Student: The target is the HTH-type transcriptional regulator immR from Eubacteriales: MTKLPERLRLLRKERHMTQAETAQAMEMVYITYRRYETGEREPDASTLVRMADFYQVTLDYLVGRSEKRS

The starting antibody Fv, numbered sequentially along each chain, is: VH: EVQLVESGGGLVKPGGSLRLSCAASGFTVGDYHMHWVRQTPEKRLEWVATIFPKNGLKYFPDSVKGRFTISRDNAKNSLYLQMNSLRAEDTAVYYCARTSKEKTPSGYRPDVVWGQGTTVTVSS VL: DIVMTQTPLSLSVTPGQPASISCKSSQRLLDGDGETYLNWYLQKPGQSPQLLIYYASSRESGVPDRFSGSGSGTDFTLKISRVEAEDVGVYYCMQSIDGPYTFGGGTKVEIK

In silico complex, binder last:
């Protein structure tokens, strides 16, 4: 299991966003985004890139292969 | 000290345009959620524009979407509201507002700092 | 957009007596993160609105404990246990679960 769910929650909370706002901002269905944050669903590669671009962090940080955000 | 000062309000005819400015001091506008909130003569409050820190994502309610635009100028530390195709129902006091990033033990709270407001009157 | 409905529109209260304000939302304000994004503001005469309550029941720093918020889902209440002269103004509920944020219509509180 990756660190993606907890990294997504951390990055969202740092920006003071609800899950509803974050889903809207990433152009995702709310239930789909919520499931990424719980770990019930894993995103495909293109979705991971979109998340990384939105938060301006590396893919390695998002999935927990690195503690460095850039 | 954190301060927000609005300007640019005035009397304008229906269909006209107006640009509001908000000068910020004590913080960097690009680092915060910045907003325009209006209060009608009936004392109703409405969020009319939001711009997110960093990436500049923007929100507008349906009542102004397509007519209003929000922007910021980090060099001047200022926020702007461009209002086009104005209608009588846009008459209000317009406030610039900042939402804080403040942490609390229970999470992140909305710490809203308000300006003093600038009045826009849309009338024939 | 999420509609916020406040009742009553106005209250006239004898000093020292309690007051209660209702706020109903057209959608649930509980986000998947476990928090309820309902806020209460007071606008005193001649002032900008000030935050009283966030997350439905958490008091903002410096707010007296005679103010309390409660409720969940779509039904919320602000209570003032003993109204004082400084509590006069217009009270607004506001949702911050999803943009655009929306306010209730306001409740004017006056002293008899």
């Amino acid at each position: 299991m990756t660190k993606l769910p907890e990294r997504l929650r951390l990055l969202r909370k740092e920006r003071h966003m609800t899950q509803a706002e974050t889903a809207q901002a990433m152009e995702m269905v709310y239930i789909t985004y919520r499931r990424y944050e719980t770990g019930e669903r894993e995103p495909d590669a293109s979705t991971l890139v979109r998340m990384a671009d939105f938060y301006q962090v590396t893919l390695d940080y998002l999935v927990g292969r690195s503690e460095k955000r850039s | 000290e954190v301060q927000l000062v609005e300007s640019g309000g005035g009397l304008v005819k229906p269909g006209g345009s107006l640009r509001l400015s908000c000068a910020a001091s004590g913080f960097t506008v690009g680092d915060y959620h910045m907003h325009w909130v209006r209060q009608t003569p009936e004392k109703r409050l409405e969020w009319v524009a939001t711009i997110f820190p960093k990436n500049g994502l923007k929100y507008f309610p349906d009542s102004v979407k397509g007519r209003f635009t929000i922007s910021r100028d980090n060099a001047k530390n200022s926020l702007y509201l461009q209002m086009n195709s104005l209608r009588a129902e846009d008459t209000a006091v317009y406030y610039c507002a900042r939402t804080s990033k403040e942490k609390t033990p229970s999470g992140y709270r909305p710490d809203v700092v308000w300006g003093q407001g600038t009045t826009v009157t849309v009338s024939s | 957009d999420i509609v916020m409905t406040q009742t009553p529109l106005s209250l006239s209260v004898t000093p020292g007596q309690p007051a209660s304000i209702s706020c109903k939302s057209s959608q649930r304000l509980l986000d998947g993160d476990g928090e309820t994004y309902l806020n209460w503001y007071l606008q005193k005469p001649g002032q900008s609105p000030q935050l009283l309550i966030y997350y439905a029941s958490s008091r903002e720093s410096g707010v007296p404990d005679r103010f309390s918020g409660s409720g969940s889902g779509t039904d919320f209440t602000l209570k003032i246990s003993r109204v004082e002269a400084e509590d006069v103004g217009v009270y607004y509920c506001m949702q911050s679960i999803d943009g655009p944020y929306t306010f209730g219509g306001g409740t004017k509180v006056e002293i008899k």

All structures and binding effects here are model predictions, so experiments might show something different.

What happens with H:histidine 33 to tyrosine in the heavy chain, plus L:glycine 32 to aspartate in the light chain?

Tutor: Predicted affinity is lower. In the starting design, H:His33 hydrogen-bonds to the backbone of target Arg15, and the L:Gly32 backbone bonds to target Tyr30. The mutant cannot be placed reliably, so its contacts are unknown. The starting design remains the template, the best so far, on which each mutant is built.

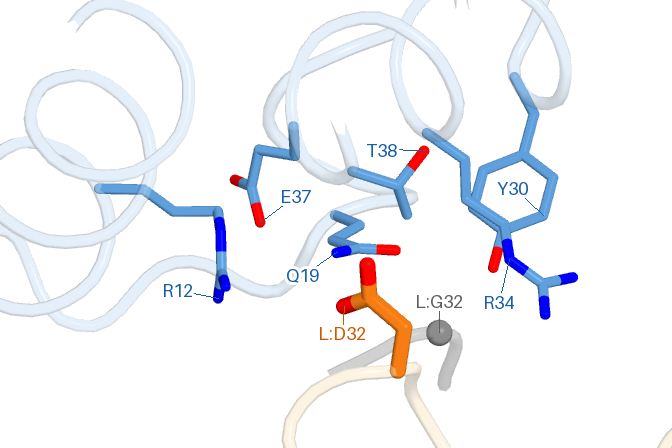
L:glycine 32 to aspartate, overlaid on the template's pose near target Gln19, Tyr30 and Arg34, with the old residue gray, the new orange and the target blue. Each close-up shows one of several predicted models, with close polar atoms joined by dashes; only those that persist from model to model count as bonds in the text.

Student: What about L:glycine 32 to lysine with L:aspartate 98 to histidine?

Tutor: This mutant is far less likely to bind, by the model. The template's L:Asp98 rests against target Ala20 and hydrogen-bonds to target Gln24. No dependable structure emerges, and neither substitution can be blamed alone.

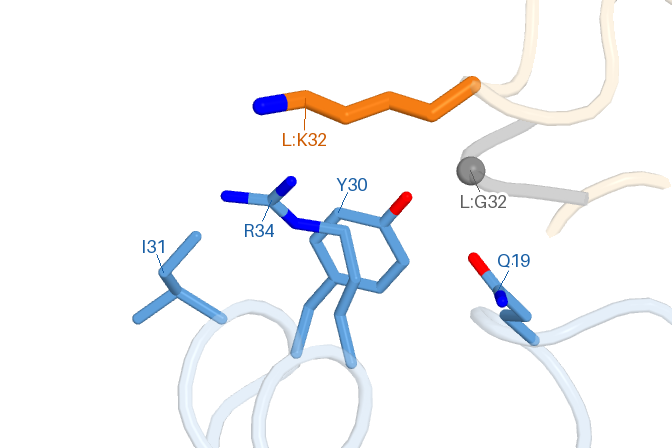
L:glycine 32 to lysine, near target Tyr30, Ile31 and Arg34.

Student: And L:isoleucine 97 to leucine with L:aspartate 98 to isoleucine?

Tutor: Predicted affinity is higher, and this becomes the template. In CDR-L3, L:Leu97 keeps the backbone hydrogen bond to target Thr18 and adds packing against Thr18 and Ala20. L:Ile98 still touches target Ala20 and trades the Gln24 hydrogen bond for packing. This patch seems to suit nonpolar side chains, though the credit belongs to the pair.

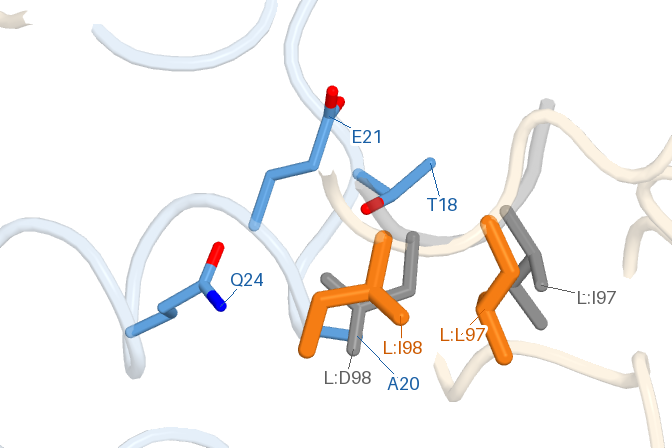
L:isoleucine 97 to leucine and L:aspartate 98 to isoleucine, near target Thr18, Ala20 and Gln24.

Student: How about H:lysine 101 to tyrosine with L:tyrosine 37 to asparagine?

Tutor: Predicted affinity is much lower. In the template, H:Lys101 of CDR-H3 meets target His16 through packing and a backbone hydrogen bond, while L:Tyr37 lies against target Thr18. Either contact may suffer, but the mutant's placement is too uncertain to tell.

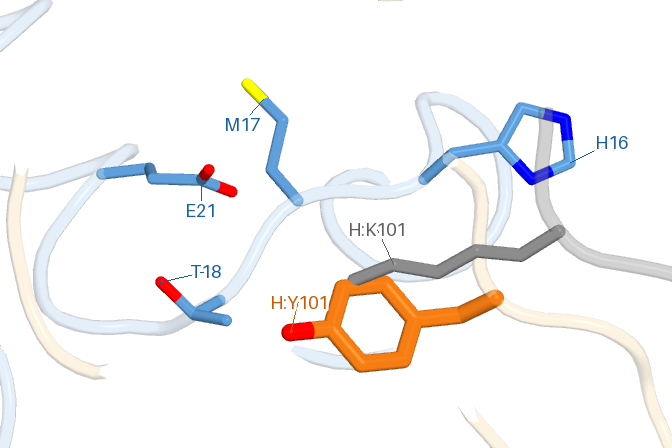
H:lysine 101 to tyrosine, near target His16 and Met17.

Student: What does H:phenylalanine 52 to tyrosine do?

Tutor: Predicted affinity is about the same, so the template stays. Either ring in CDR-H2 sits against target Met17, suggesting the hydroxyl adds little. Elsewhere, H:Tyr108 gains contact with target Lys13, while H:Tyr59 loses its bond to the target's Ala25 backbone.

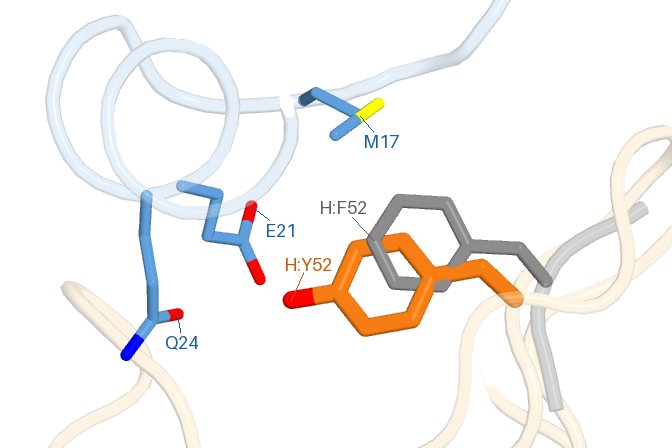
H:phenylalanine 52 to tyrosine, near target Met17, Glu21 and Gln24.

Student: And H:lysine 54 to arginine with L:glycine 32 to aspartate?

Tutor: By the model, it is less likely to bind. H:Lys54 and H:Arg54 both only graze the target. L:Asp32 keeps the backbone bond to target Tyr30 and gains a salt bridge with target Arg34, so the contacts do not explain the decline.

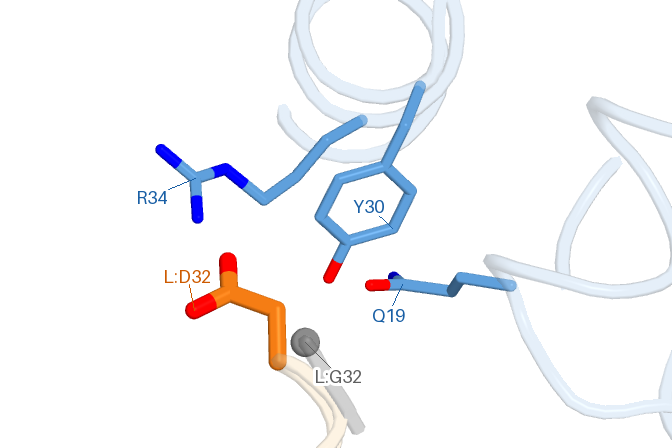
L:glycine 32 to aspartate, near target Gln19, Tyr30 and Arg34.

Student: What about L:aspartate 33 to threonine?

Tutor: Predicted affinity is lower. This CDR-L1 aspartate forms a salt bridge with target Arg12, whereas neutral threonine leans on target Gln19. L:Asp31 also loses contact with target Thr18. These losses probably outweigh a new contact between H:Phe52 and target Ala25.

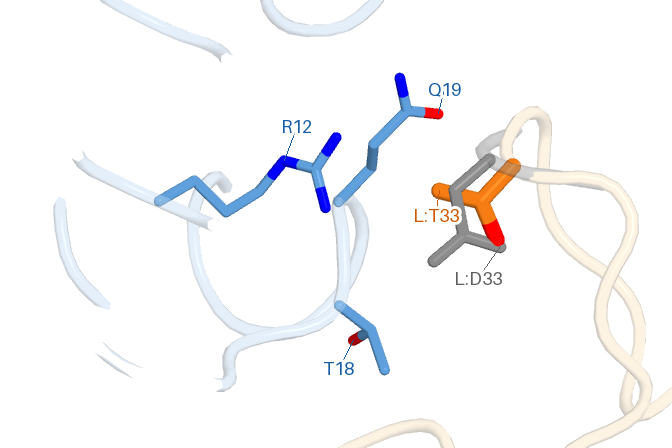
L:aspartate 33 to threonine, near target Arg12, Thr18 and Gln19.

Student: And L:glycine 32 to serine?

Tutor: The model makes it far less likely to bind. Serine retains the backbone bond to target Tyr30, hydrogen-bonds to target Gln19 and touches target Arg34. Those gains cannot explain the drop. Perhaps the loop needs a backbone shape that glycine adopts most easily.

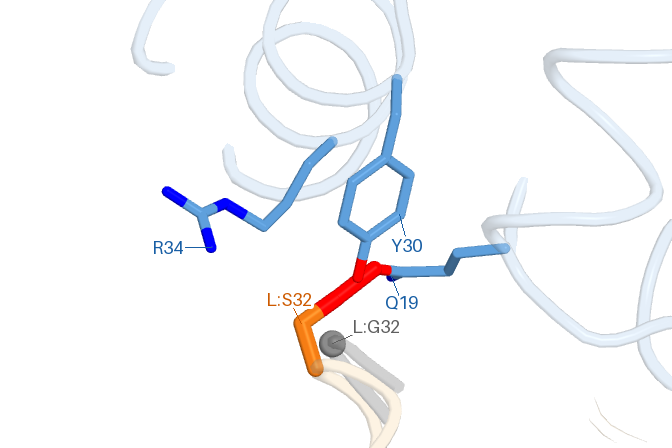
L:glycine 32 to serine, near target Gln19, Tyr30 and Arg34.

Student: How does L:tyrosine 101 to leucine fare?

Tutor: It has lower predicted affinity. The CDR-L3 tyrosine lies against target Glu21 and hydrogen-bonds to it. Leucine has no donor for that carboxylate and makes no lasting target contact. Extra packing by H:Phe52 and H:Pro53 apparently does not compensate.

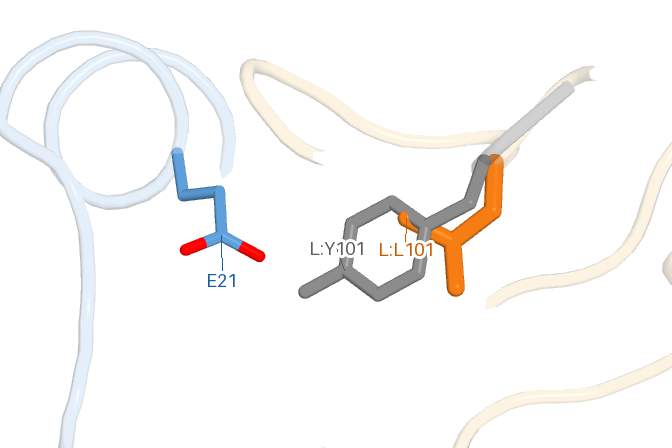
L:tyrosine 101 to leucine, near target Glu21.

Student: What about L:glycine 32 to alanine?

Tutor: Predicted affinity is lower. Alanine keeps the bond to target Tyr30 and reaches target Arg34, but neighboring L:Asp33 loses its salt bridge with target Arg12. Even a methyl group may disturb this loop.

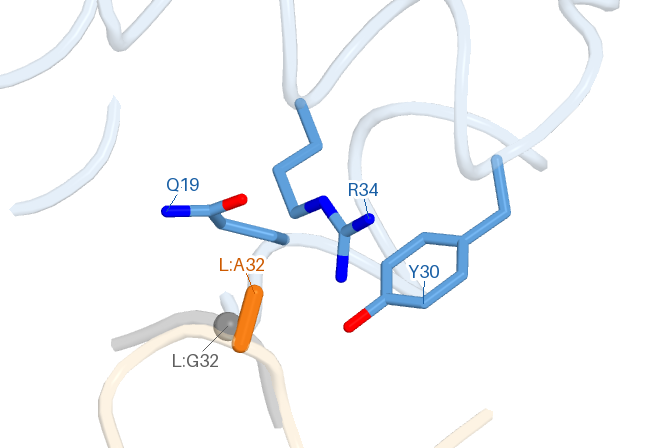
L:glycine 32 to alanine, near target Gln19, Tyr30 and Arg34.

Student: And H:tyrosine 59 to glutamine with L:aspartate 31 to asparagine?

Tutor: Binding is much less likely, by the model. H:Gln59 keeps a hydrogen bond to target Gln24 but loses the ring's packing there and the bond to the target's Ala25 backbone. L:Asn31 holds target Gln19 but releases Thr18 and Ala20. L:Asp33 gains a salt bridge with target Arg9, yet approaches the like-charged target Glu37. Both substitutions thin the interface, so either could be responsible.

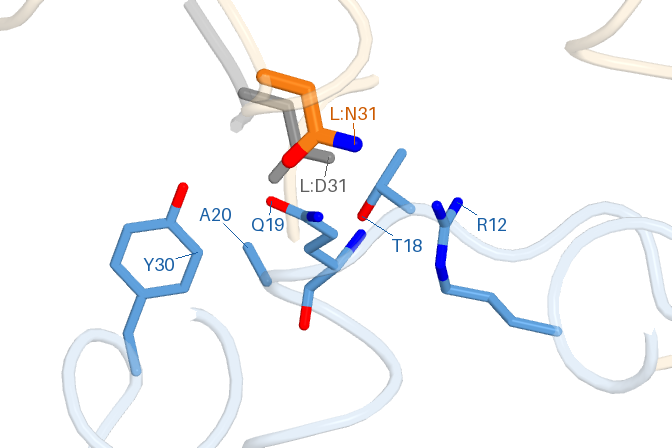
L:aspartate 31 to asparagine, near target Thr18, Gln19 and Ala20.

Student: What does L:glycine 32 to tyrosine do?

Tutor: Predicted affinity is lower. The backbone bond survives, and the ring lies against target Tyr30, Ile31 and Arg34. Since small serine fares worse, losing glycine seems a better explanation than bulk alone.

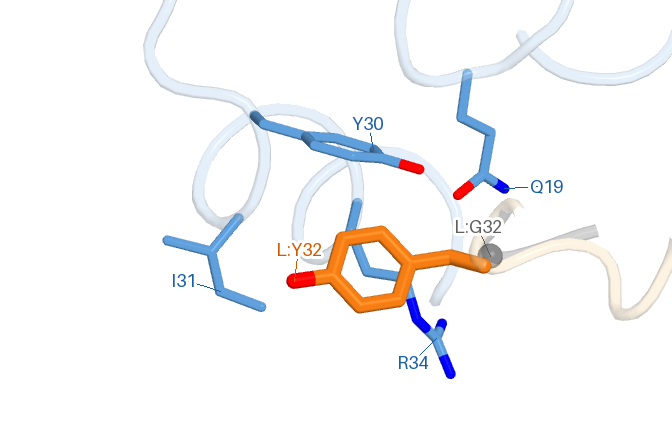
L:glycine 32 to tyrosine, near target Tyr30, Ile31 and Arg34.

Student: How about H:leucine 57 to tryptophan with L:aspartate 33 to threonine?

Tutor: This pair is less likely to bind, by the model. H:Trp57 extends leucine's contact with target Ala25 to Gln24. However, the salt bridge to target Arg12 goes, and H:Tyr59 and L:Asp31 each lose a bond to the target's backbone. L:Thr33 is unfavorable alone, so tryptophan's own effect is unclear.

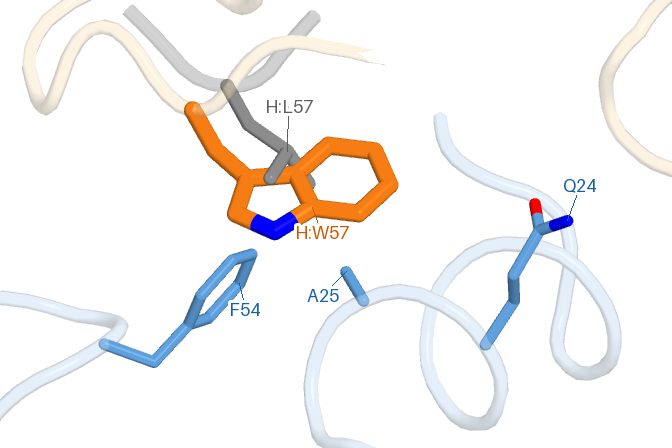
H:leucine 57 to tryptophan, near target Gln24, Ala25 and Phe54.

Student: And H:tyrosine 108 to tryptophan with L:glycine 99 to isoleucine?

Tutor: This pair is more likely to bind, by the model, and becomes the template. H:Trp108 brushes target His16, where tyrosine has no stable contact, and L:Ile99 preserves glycine's backbone bond to target Gln24. Elsewhere, H:His33 gains packing with target Met17, and H:Phe52 with target Ala25 and Phe54. That may outweigh losing the salt bridge to target Arg12 and some packing against Gln24, but neither substitution is tested alone.

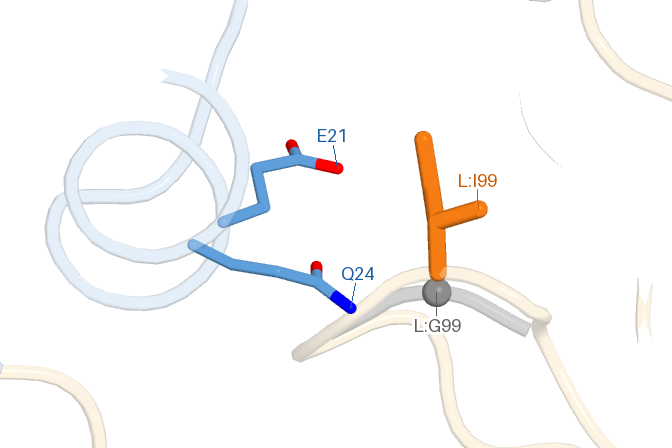
L:glycine 99 to isoleucine, near target Glu21 and Gln24.

Student: What about L:tyrosine 101 to lysine?

Tutor: Predicted affinity is higher, making this the template. Tyrosine's hydrogen bond to target Glu21 disappears and lysine only skims that residue, so direct contacts do not explain the gain. Its positive charge may attract the glutamate from a distance, which leucine cannot do.

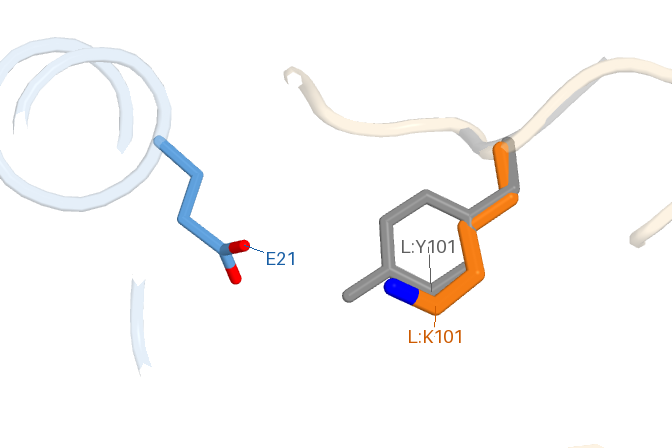
L:tyrosine 101 to lysine, near target Glu21.

Student: And L:aspartate 33 to glutamine?

Tutor: Predicted affinity is far lower. In this template, L:Asp33 makes only glancing contact with target Arg12 and Gln19, yet the mutant has no trustworthy pose. As with threonine, removing negative charge near the arginine may be costly.

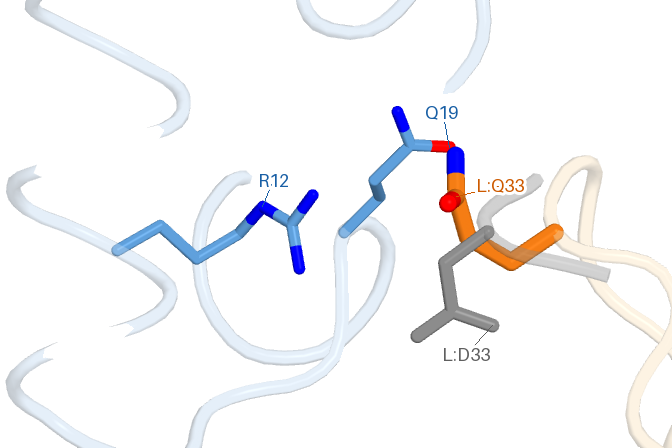
L:aspartate 33 to glutamine, near target Arg12 and Gln19.

Student: How about H:histidine 33 to tyrosine with L:aspartate 31 to tyrosine?

Tutor: By the model, it is far less likely to bind. H:His33 bonds to the target's backbone at Arg15, and L:Asp31 does so at Gln19 and Ala20. Larger side chains may not fit these close contacts, though there is no reliable structure to check.

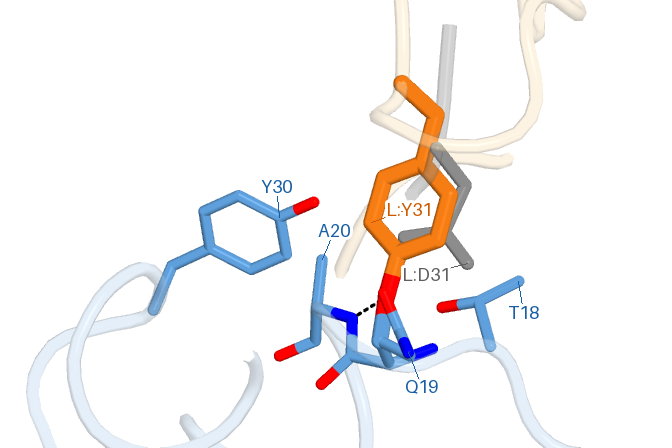
L:aspartate 31 to tyrosine, near target Thr18, Gln19 and Ala20.

Student: Which design ranks best overall?

Tutor: The template carrying H:Trp108, L:Leu97, L:Ile98, L:Ile99 and L:Lys101. Its interface is confidently modelled, and its predicted affinity is far higher than the starting design's: VH: EVQLVESGGGLVKPGGSLRLSCAASGFTVGDYHMHWVRQTPEKRLEWVATIFPKNGLKYFPDSVKGRFTISRDNAKNSLYLQMNSLRAEDTAVYYCARTSKEKTPSGWRPDVVWGQGTTVTVSS VL: DIVMTQTPLSLSVTPGQPASISCKSSQRLLDGDGETYLNWYLQKPGQSPQLLIYYASSRESGVPDRFSGSGSGTDFTLKISRVEAEDVGVYYCMQSLIIPKTFGGGTKVEIK

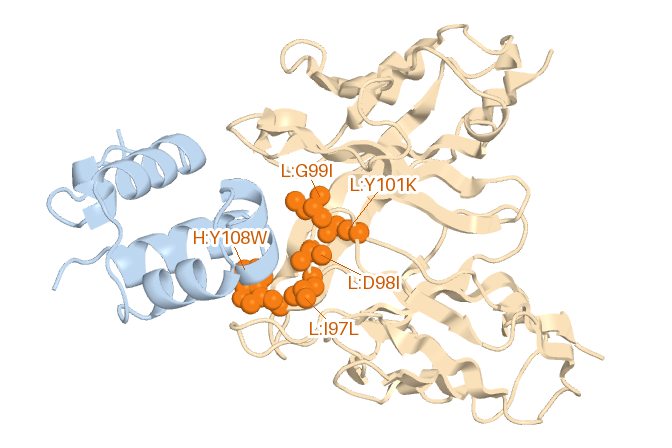
The final complex, with the target pale blue, the binder pale orange and side chains that differ from the start as orange spheres.

Student: What does this target want from a binder?

Tutor: The predictions favor hydrogen bonds to the target's backbone, surrounded by nonpolar packing. H:His33, H:Asn55, H:Tyr59 and L:Asp31 supply those bonds. H:Phe52 covers target Met17, Ala25 and Phe54, while H:Lys101 and H:Trp108 meet target His16. Aliphatic L:Leu97, L:Ile98 and L:Ile99 lie along target Thr18, Ala20 and Glu21.

They also favor complementary charges, with L:Lys101 near target Glu21 and L:Asp33 near target Arg12. They disfavor neutral replacements for L:Asp33, leucine in place of L:Lys101's predecessor L:Tyr101, and every tested replacement of L:Gly32, even those that add contacts.